Changes to an antibody Fv against a FeoA-like domain

Target, the ferrous iron transporter FeoA-like domain-containing protein from Corynebacterium: MLSLFSIPVGHSCVLQHVGEEFLSRPMRQRMAELGLRAGTHIAICQKTAGGGRVLRIGNTRYAVDKDTSKQLMVAAGEN

Starting Fv, with its heavy (HC) and light (LC) chains each numbered sequentially: VH: EVQLQESGTELVKPGASVKISCKASGYTFTTYLMHWVKQRPEQGLEWIGYINPKSGDTKYNEKFKVKATLTADQSSSTAYMQLNSLTSEDSAVYFCKRGHKGDLLSDYWGQGTTLTVSS VL: DIELTQSPSSLSASLGGKVTITCKASQDIDDYLGWYQHKPGKGPRLLIHYANILQPGIPSRFRGSGSGRDYSFSISNLEGGDIATYYCLQVQDGQTFGGGTKLEIK

Predicted structure:
């Protein structure tokens, strides 16, 4: 199991665990609103200026900050 | 469960070569890098390099490029490190460590192999 | 190779006190830095990953911070069990251990 922070731009992964004990309540609510849960397929589109990531989930893109990207536990996806 | 079993303690003479093994089990051997780390009490921990068991690609710490050669055998799920032209400076505990690029969360350490080079 | 300069090389502190260890990289390593505890006769133990993420099972009195080239590690409310050598480790390009900090408690 890896952190999303370690997945290179242009690669994909599958969300395995949302570490609720390490995320703020507002962030947990935002993830629920965005449909980010175990089993979600994520592609890494780019890094942001602050060190976060822009994620693609289905046809929609979401930005997460650096600390959030460290706390999202994933399995490496295809290629 | 993940296990990394290293070869046993080695006592060797200066000038010889030694090959230390690290047999992996409990995971798919080709999906992780295998790192090697040298430990000496007074000099601390030093990263030697890694091998990608799938591709055979290696990366070495510059200090160890000539000293160490890393190989892997997919059929036996075993990584190897050969150390050449042994001197007393090579006396140390050597760990194999499973890992990924840019990640420590998937790390798993072997038990260590003690190498003693004595005249 | 990326160099890590870890300071200090040794520390002496009192039970219940606080210590801080620093690690400076030769280039920006973008939080790809971990902190290890190493006790004699035991394998190294990862405490903190990605500069500030505490590993499961590690007490919150261990803390990491910093960014870019400059990183810090602290232990609060020191206990006898914290006697060890501590290392920073960069994982951005290959790996590099810092020189280590030997912690003594009196």
């Amino acid at each position: 199991m890896l952190s999303l922070f370690s997945i290179p731009v242009g690669h994909s992964c599958v969300l395995q665990h949302v570490g609720e004990e390490f995320l703020s309540r507002p962030m947990r609510q935002r993830m629920a609103e965005l449909g980010l849960r175990a089993g979600t397929h994520i592609a890494i589109c780019q890094k942001t200026a602050g060190g976060g990531r822009v994620l693609r989930i289905g046809n929609t893109r979401y930005a997460v900050d650096k600390d959030t990207s460290k706390q999202l536990m994933v399995a490496a996806g295809e290629n | 469960e993940v296990q990394l079993q290293e070869s046993g303690t080695e006592l060797v003479k200066p000038g010889a070569s030694v090959k230390i093994s690290c047999k992996a089990s409990g995971y798919t051997f080709t999906t992780y890098l295998m790192h090697w780390v040298k430990q000496r009490p007074e000099q601390g921990l030093e990263w030697i390099g890694y091998i990608n068991p799938k591709s055979g690609d290696t990366k070495y710490n510059e200090k160890f490029k000539v000293k160490a050669t890393l190989t892997a055998d997919q059929s036996s799920s075993t990584a190897y490190m050969q150390l050449n032209s042994l001197t007393s400076e090579d006396s140390a505990v050597y760990f194999c460590k499973r890992g990924h690029k840019g990640d420590l969360l998937s790390d798993y350490w072997g038990q260590g192999t003690t190498l003693t080079v004595s005249s | 190779d990326i160099e890590l300069t870890q300071s200090p090389s040794s520390l002496s502190a009192s039970l219940g006190g606080k210590v801080t260890i620093t690690c400076k990289a030769s280039q920006d390593i973008d939080d790809y830095l971990g902190w290890y505890q190493h006790k004699p006769g035991k394998g190294p133990r990862l405490l903190i990953h990605y500069a500030n993420i505490l590993q499961p099972g590690i007490p919150s009195r261990f803390r990491g911070s910093g960014s870019g080239r400059d990183y810090s590690f602290s232990i609060s409310n020191l206990e006898g069990g914290d006697i060890a050598t501590y290392y920073c480790l960069q994982v951005q390009d290959g790996q590099t251990f810092g020189g280590g900090t030997k912690l003594e408690i009196k």

All structures and outcomes here were predicted by a model, not measured, and real binding may differ.

Round 1. LC Y32E/L54R was applied to the starting design. LC Y32, in CDR-L1, had rested against target F5 and hydrogen-bonded to the F5 backbone and target R53; LC L54, in CDR-L2, had no stable contact. In terms of predicted binding, the pair was a step backward, and the start remained the working design. The model could not place the variant reliably. Losing the aromatic contact may have hurt, but the two changes were not separated.

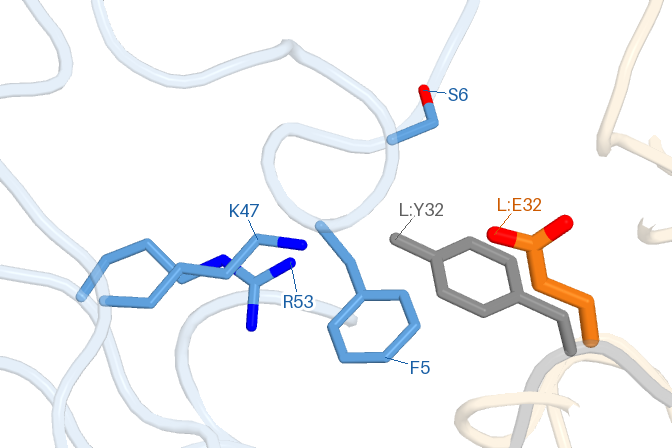
LC Y32E, with the old side chain in gray, the new one in orange and target F5, S6, K47 and R53 in blue. Each close-up shows one of several predicted models, with close polar atoms joined by dashes; the text goes by what most predictions agree on, which may be fewer bonds.

Round 2. HC H100D/K101Y altered CDR-H3, where H100 had leaned on target L2 and K101 had only grazed target S6. The changes weakened predicted affinity and were dropped. No dependable complex emerged. A carboxylate would be a poor neighbour for leucine, although the tyrosine could equally have been responsible.

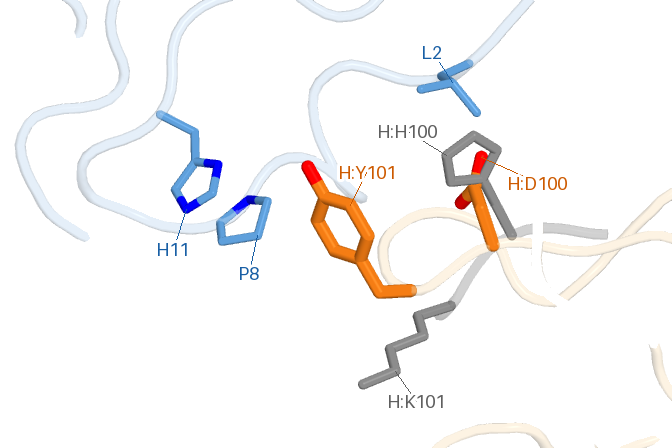
HC H100D/K101Y, with target L2, P8 and H11.

Round 3. LC Y50F/V91F put phenylalanines into CDR-L2 and CDR-L3. LC Y50 had packed against target S3, F5 and K70, its backbone hydrogen-bonding to K70, while LC V91 had no consistent partner on the target. In the modelled complex the pair was affinity-enhancing, and this variant became the working design. LC F50 kept the tyrosine's contacts, and LC F91 gained none. LC Y32 lost its hydrogen bonds and HC L105 its contact with target S3, so the contacts did not explain the gain.

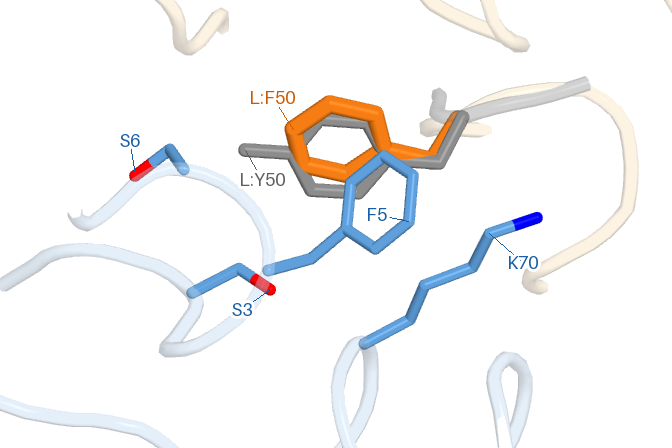
LC Y50F, with target S3, F5, S6 and K70.

Round 4. LC N52D replaced a CDR-L2 amide that had hydrogen-bonded to target D67 and K70. Following this change, the binder was expected to bind more weakly, and the asparagine stayed. LC D52 formed a salt bridge with K70 but also brought its negative charge close to D67. The repulsion probably outweighed the new attraction, whereas a neutral amide could serve both partners.

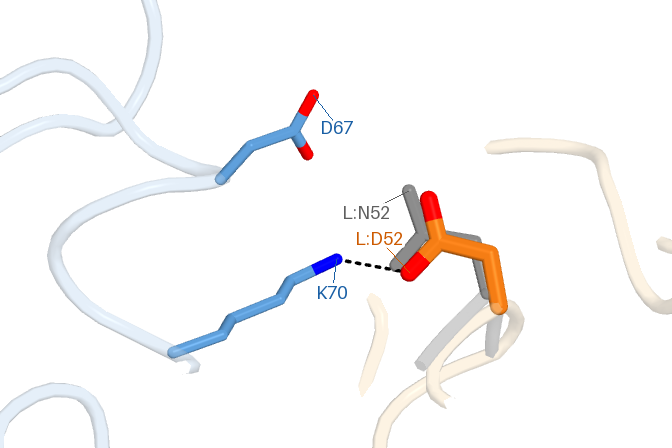
LC N52D, with target D67 and K70.

Round 5. HC H100Q exchanged the histidine lying against target L2 for glutamine. In the prediction, the variant performed on par with the working design and was not adopted. HC Q100 still packed against L2, suggesting that this contact did not require a ring.

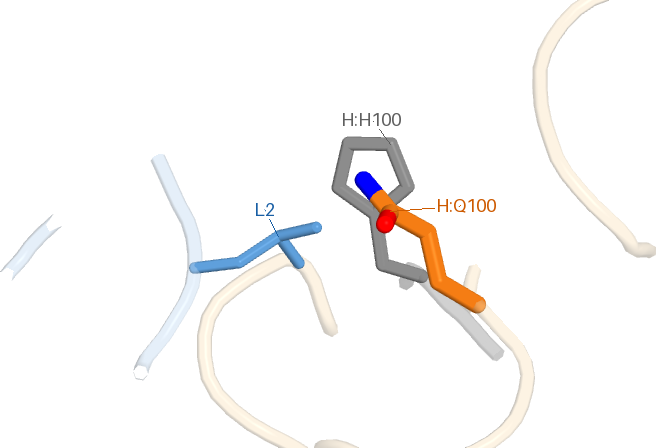
HC H100Q, with target L2.

Round 6. HC G102W/LC N52D combined a CDR-H3 change with the aspartate from round 4. HC G102 had only brushed target S6, and LC N52 had bridged target D67 and K70. For predicted binding, this was a large step backward from the working design, and it was discarded. The placement was too uncertain to read contacts from. The aspartate had already been unfavorable alone, but this round could not reveal what the tryptophan contributed.

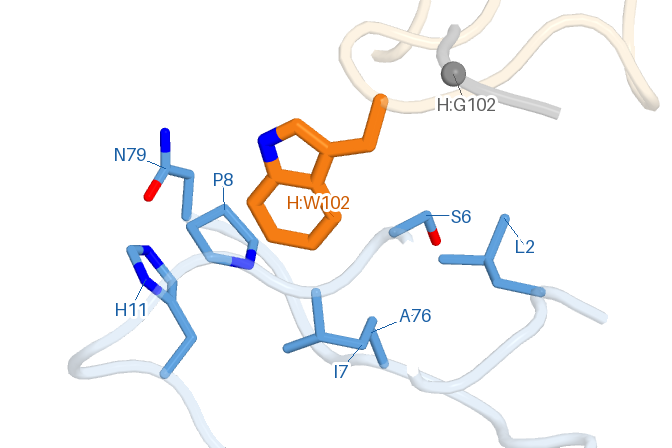
HC G102W, with target L2, S6, I7, P8, H11, A76 and N79.

Round 7. HC G102W was made alone, again replacing the glycine at the edge of target S6. It improved predicted affinity and entered the working design. HC W102 spread across target L2, S6, I7, P8 and H11. The broad indole probably covered a partly hydrophobic surface that glycine could not reach. This implicated LC N52D, or its combination with the tryptophan, in the loss of round 6.

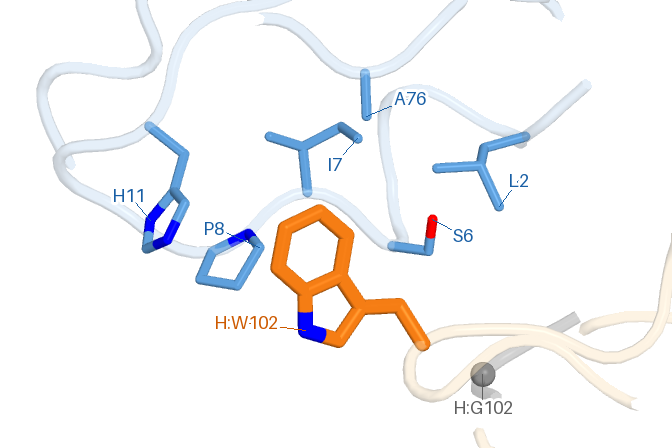
HC G102W, with target L2, S6, I7, P8, H11 and A76.

Round 8. LC N52D/I53N altered neighbours in CDR-L2. LC N52 had hydrogen-bonded to target D67 and K70, and LC I53 had lain against K70. In the computed complex the pair was strongly affinity-reducing, and it was set aside. The binder shifted, leaving neither new residue in lasting contact. HC W102 lost target L2, and HC D103 lost its hydrogen bonds to target S3 and S6. New bonds from HC H100 and LC Y32 to the target backbone, at M1 and S6 respectively, apparently did not compensate.

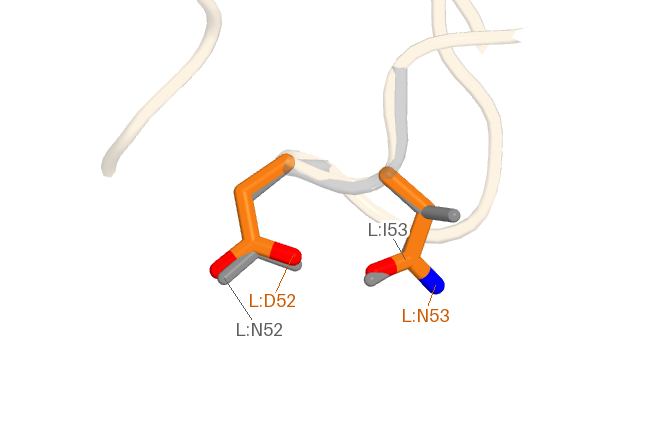
LC N52D/I53N, with the old binder laid onto the new pose and no target residue near enough to draw.

Round 9. LC I53T put a smaller, polar side chain in place of the isoleucine against target K70. Following this change, the binder was predicted to bind more strongly, and the threonine was carried forward. LC T53 only skimmed target K70 and Q71, while HC S106 in CDR-H3 gained a hydrogen bond to the backbone of target M1. The benefit may have been indirect, with a smaller but still beta-branched residue letting the interface settle.

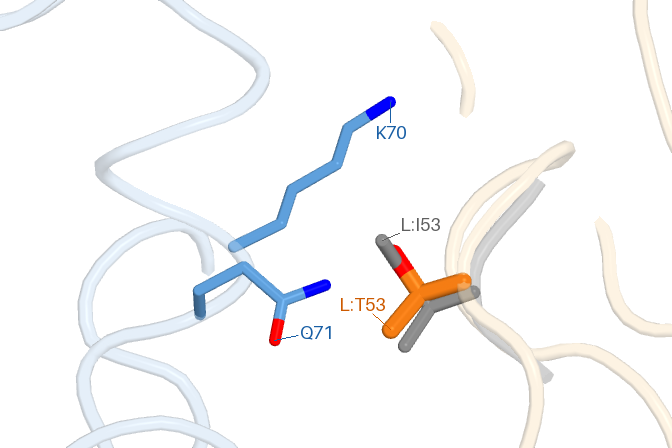
LC I53T, with target K70 and Q71.

Round 10. LC N52K introduced a positive charge where the amide had bonded to target D67 and K70. The variant was predicted to perform far worse than the working design and was not kept. The model found no convincing arrangement. Lysine might have paired with D67, but its length and its like charge with K70 probably counted against it.

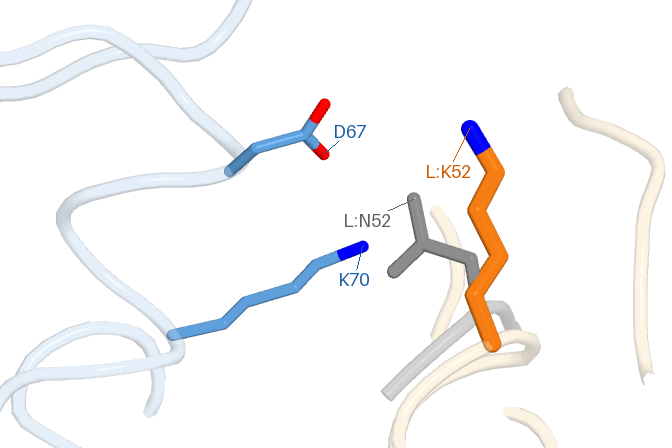
LC N52K, with target D67 and K70.

Round 11. LC F50Y restored the original hydroxyl to a ring that by then contacted target S3, F5, S6 and K70. In terms of modelled binding, it was a major step backward, and phenylalanine stayed. No trustworthy pose was obtained. The hydroxyl may have been hard to accommodate in the interface as it now stood, although the starting design had tolerated it. This supported a role for LC F50 in round 3 and left that of LC F91 unknown.

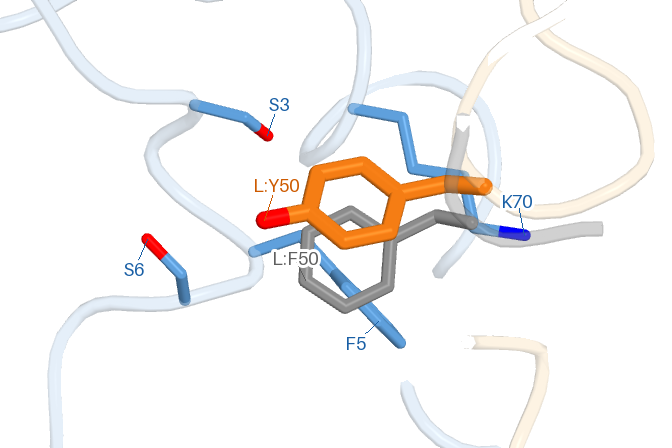
LC F50Y, with target S3, F5, S6 and K70.

Round 12. LC N52R replaced the hydrogen-bonding partner of target D67 and K70 with arginine. It greatly weakened predicted affinity and was dropped. The complex could not be modelled with confidence. Together with aspartate and lysine, this suggested that the adjacent opposite charges on the target suited a compact, neutral partner.

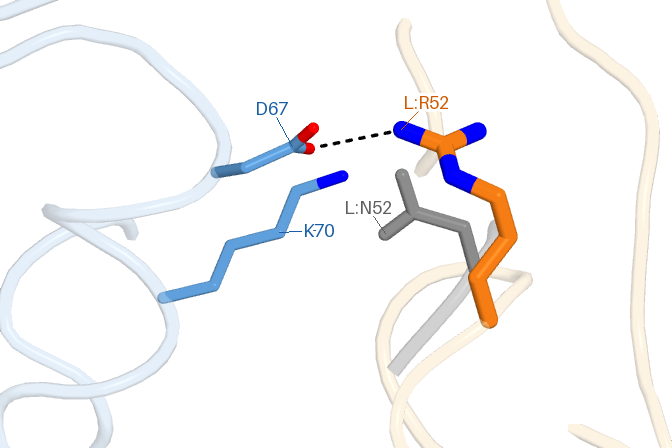
LC N52R, with target D67 and K70.

Round 13. LC F50L swapped the ring lying on target S3, F5, S6 and K70 for an aliphatic side chain. In the modelled complex this was affinity-reducing, and the working design stood. LC L50 kept F5 and K70, including its backbone hydrogen bond, but lost both serines. LC Y32 picked up contact with target F5, while HC S106 lost its bond to target M1. Hydrophobicity alone seemed insufficient without the reach of the flat ring.

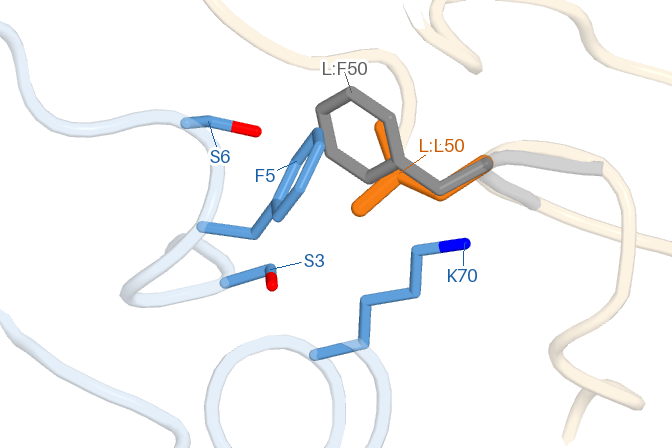
LC F50L, with target S3, F5, S6 and K70.

Round 14. HC W102F placed a smaller aromatic where the indole had covered target L2, S6, I7, P8 and H11. Following this change, the binder was expected to bind far more weakly, so tryptophan was retained. HC F102 made only a glancing contact with S6. The bond from HC S106 to target M1 also disappeared, as did the packing of LC D31 against target K66. Spanning this patch probably took the larger ring system.

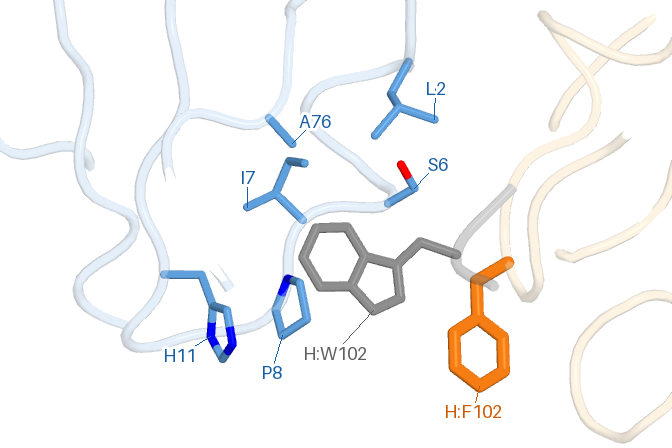
HC W102F, with target L2, S6, I7, P8, H11 and A76.

Round 15. HC H100W enlarged the residue resting on target L2. In the prediction, the variant performed much worse than the working design and was rejected. Its position on the target was left unresolved. Since glutamine had been tolerated here, excess bulk was a plausible cause.

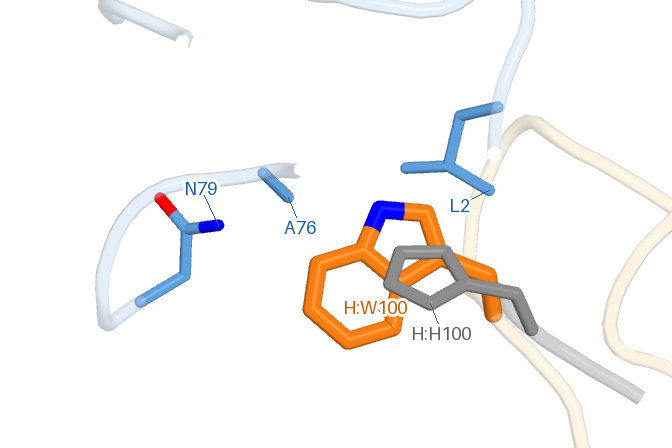
HC H100W, with target L2, A76 and N79.

Round 16. LC D30E lengthened a CDR-L1 acid that was then only marginally in contact with target F5 and K47. For predicted binding, it was neither a gain nor a loss, and the aspartate remained. LC E30 formed a salt bridge with K47, while HC S106 lost its bond to target M1. These effects may have cancelled, or the salt bridge may have been worth little.

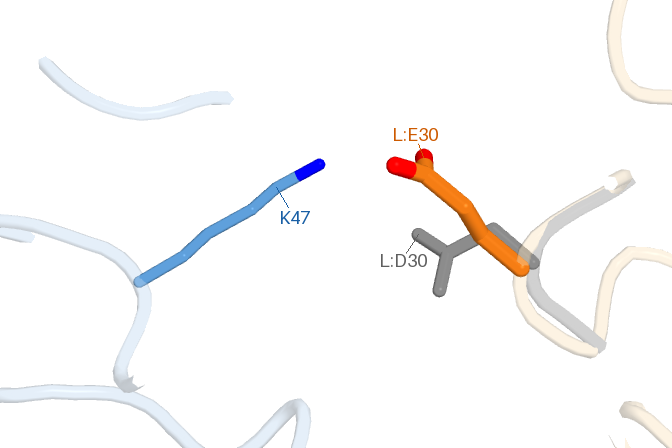
LC D30E, with target K47.

Round 17. LC F50L/P56Y changed two CDR-L2 positions. LC F50 had contacted target S3, F5, S6 and K70, whereas LC P56 had no persistent contact. The pair weakened computed affinity and was not carried forward. LC L50 again lost the serines, and LC Y56 did not engage the target. Contacts from HC D103, L105 and S106 to target S6, S3 and M1, respectively, were lost, although the HC W102 backbone bonded to target S6 and LC Y32 met target F5. The resemblance to round 13 suggested that the leucine was the main cause.

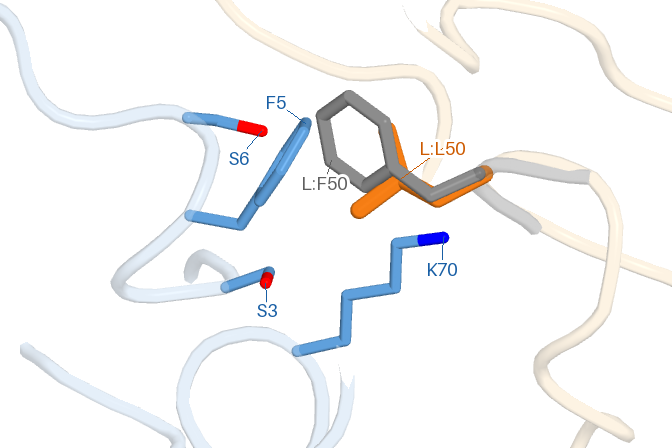
LC F50L, with target S3, F5, S6 and K70.

The best design overall was that of round 9, carrying HC G102W and LC Y50F/I53T/V91F. It was predicted to bind far better than the start, with moderate confidence in its interface.

Final sequence: VH: EVQLQESGTELVKPGASVKISCKASGYTFTTYLMHWVKQRPEQGLEWIGYINPKSGDTKYNEKFKVKATLTADQSSSTAYMQLNSLTSEDSAVYFCKRGHKWDLLSDYWGQGTTLTVSS VL: DIELTQSPSSLSASLGGKVTITCKASQDIDDYLGWYQHKPGKGPRLLIHFANTLQPGIPSRFRGSGSGRDYSFSISNLEGGDIATYYCLQFQDGQTFGGGTKLEIK

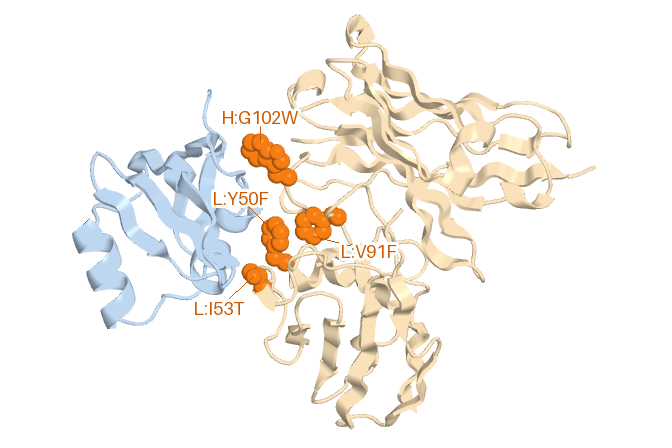
The whole final complex, with the target in pale blue, the binder in pale orange and the side chains that differ from the start as orange spheres.

Against this target, the predictions favored an interface carried mainly by CDR-H3 and CDR-L2. On the target's N-terminal stretch, they favored tryptophan at HC 102, spanning target L2, S6, I7, P8 and H11, and a medium-sized histidine or glutamine at HC 100 against L2. HC D103 and S106 supplied hydrogen bonds and HC L105 added packing, while LC D31 formed salt bridges with target K66 and K70, though none of these four was varied.

In CDR-L2, the predictions favored phenylalanine at LC 50 against target S3, F5, S6 and K70, neutral asparagine at LC 52 between target D67 and K70, and threonine over isoleucine at LC 53. They argued against either charge at LC 52, tyrosine or leucine at LC 50, a smaller ring at HC 102 and tryptophan at HC 100.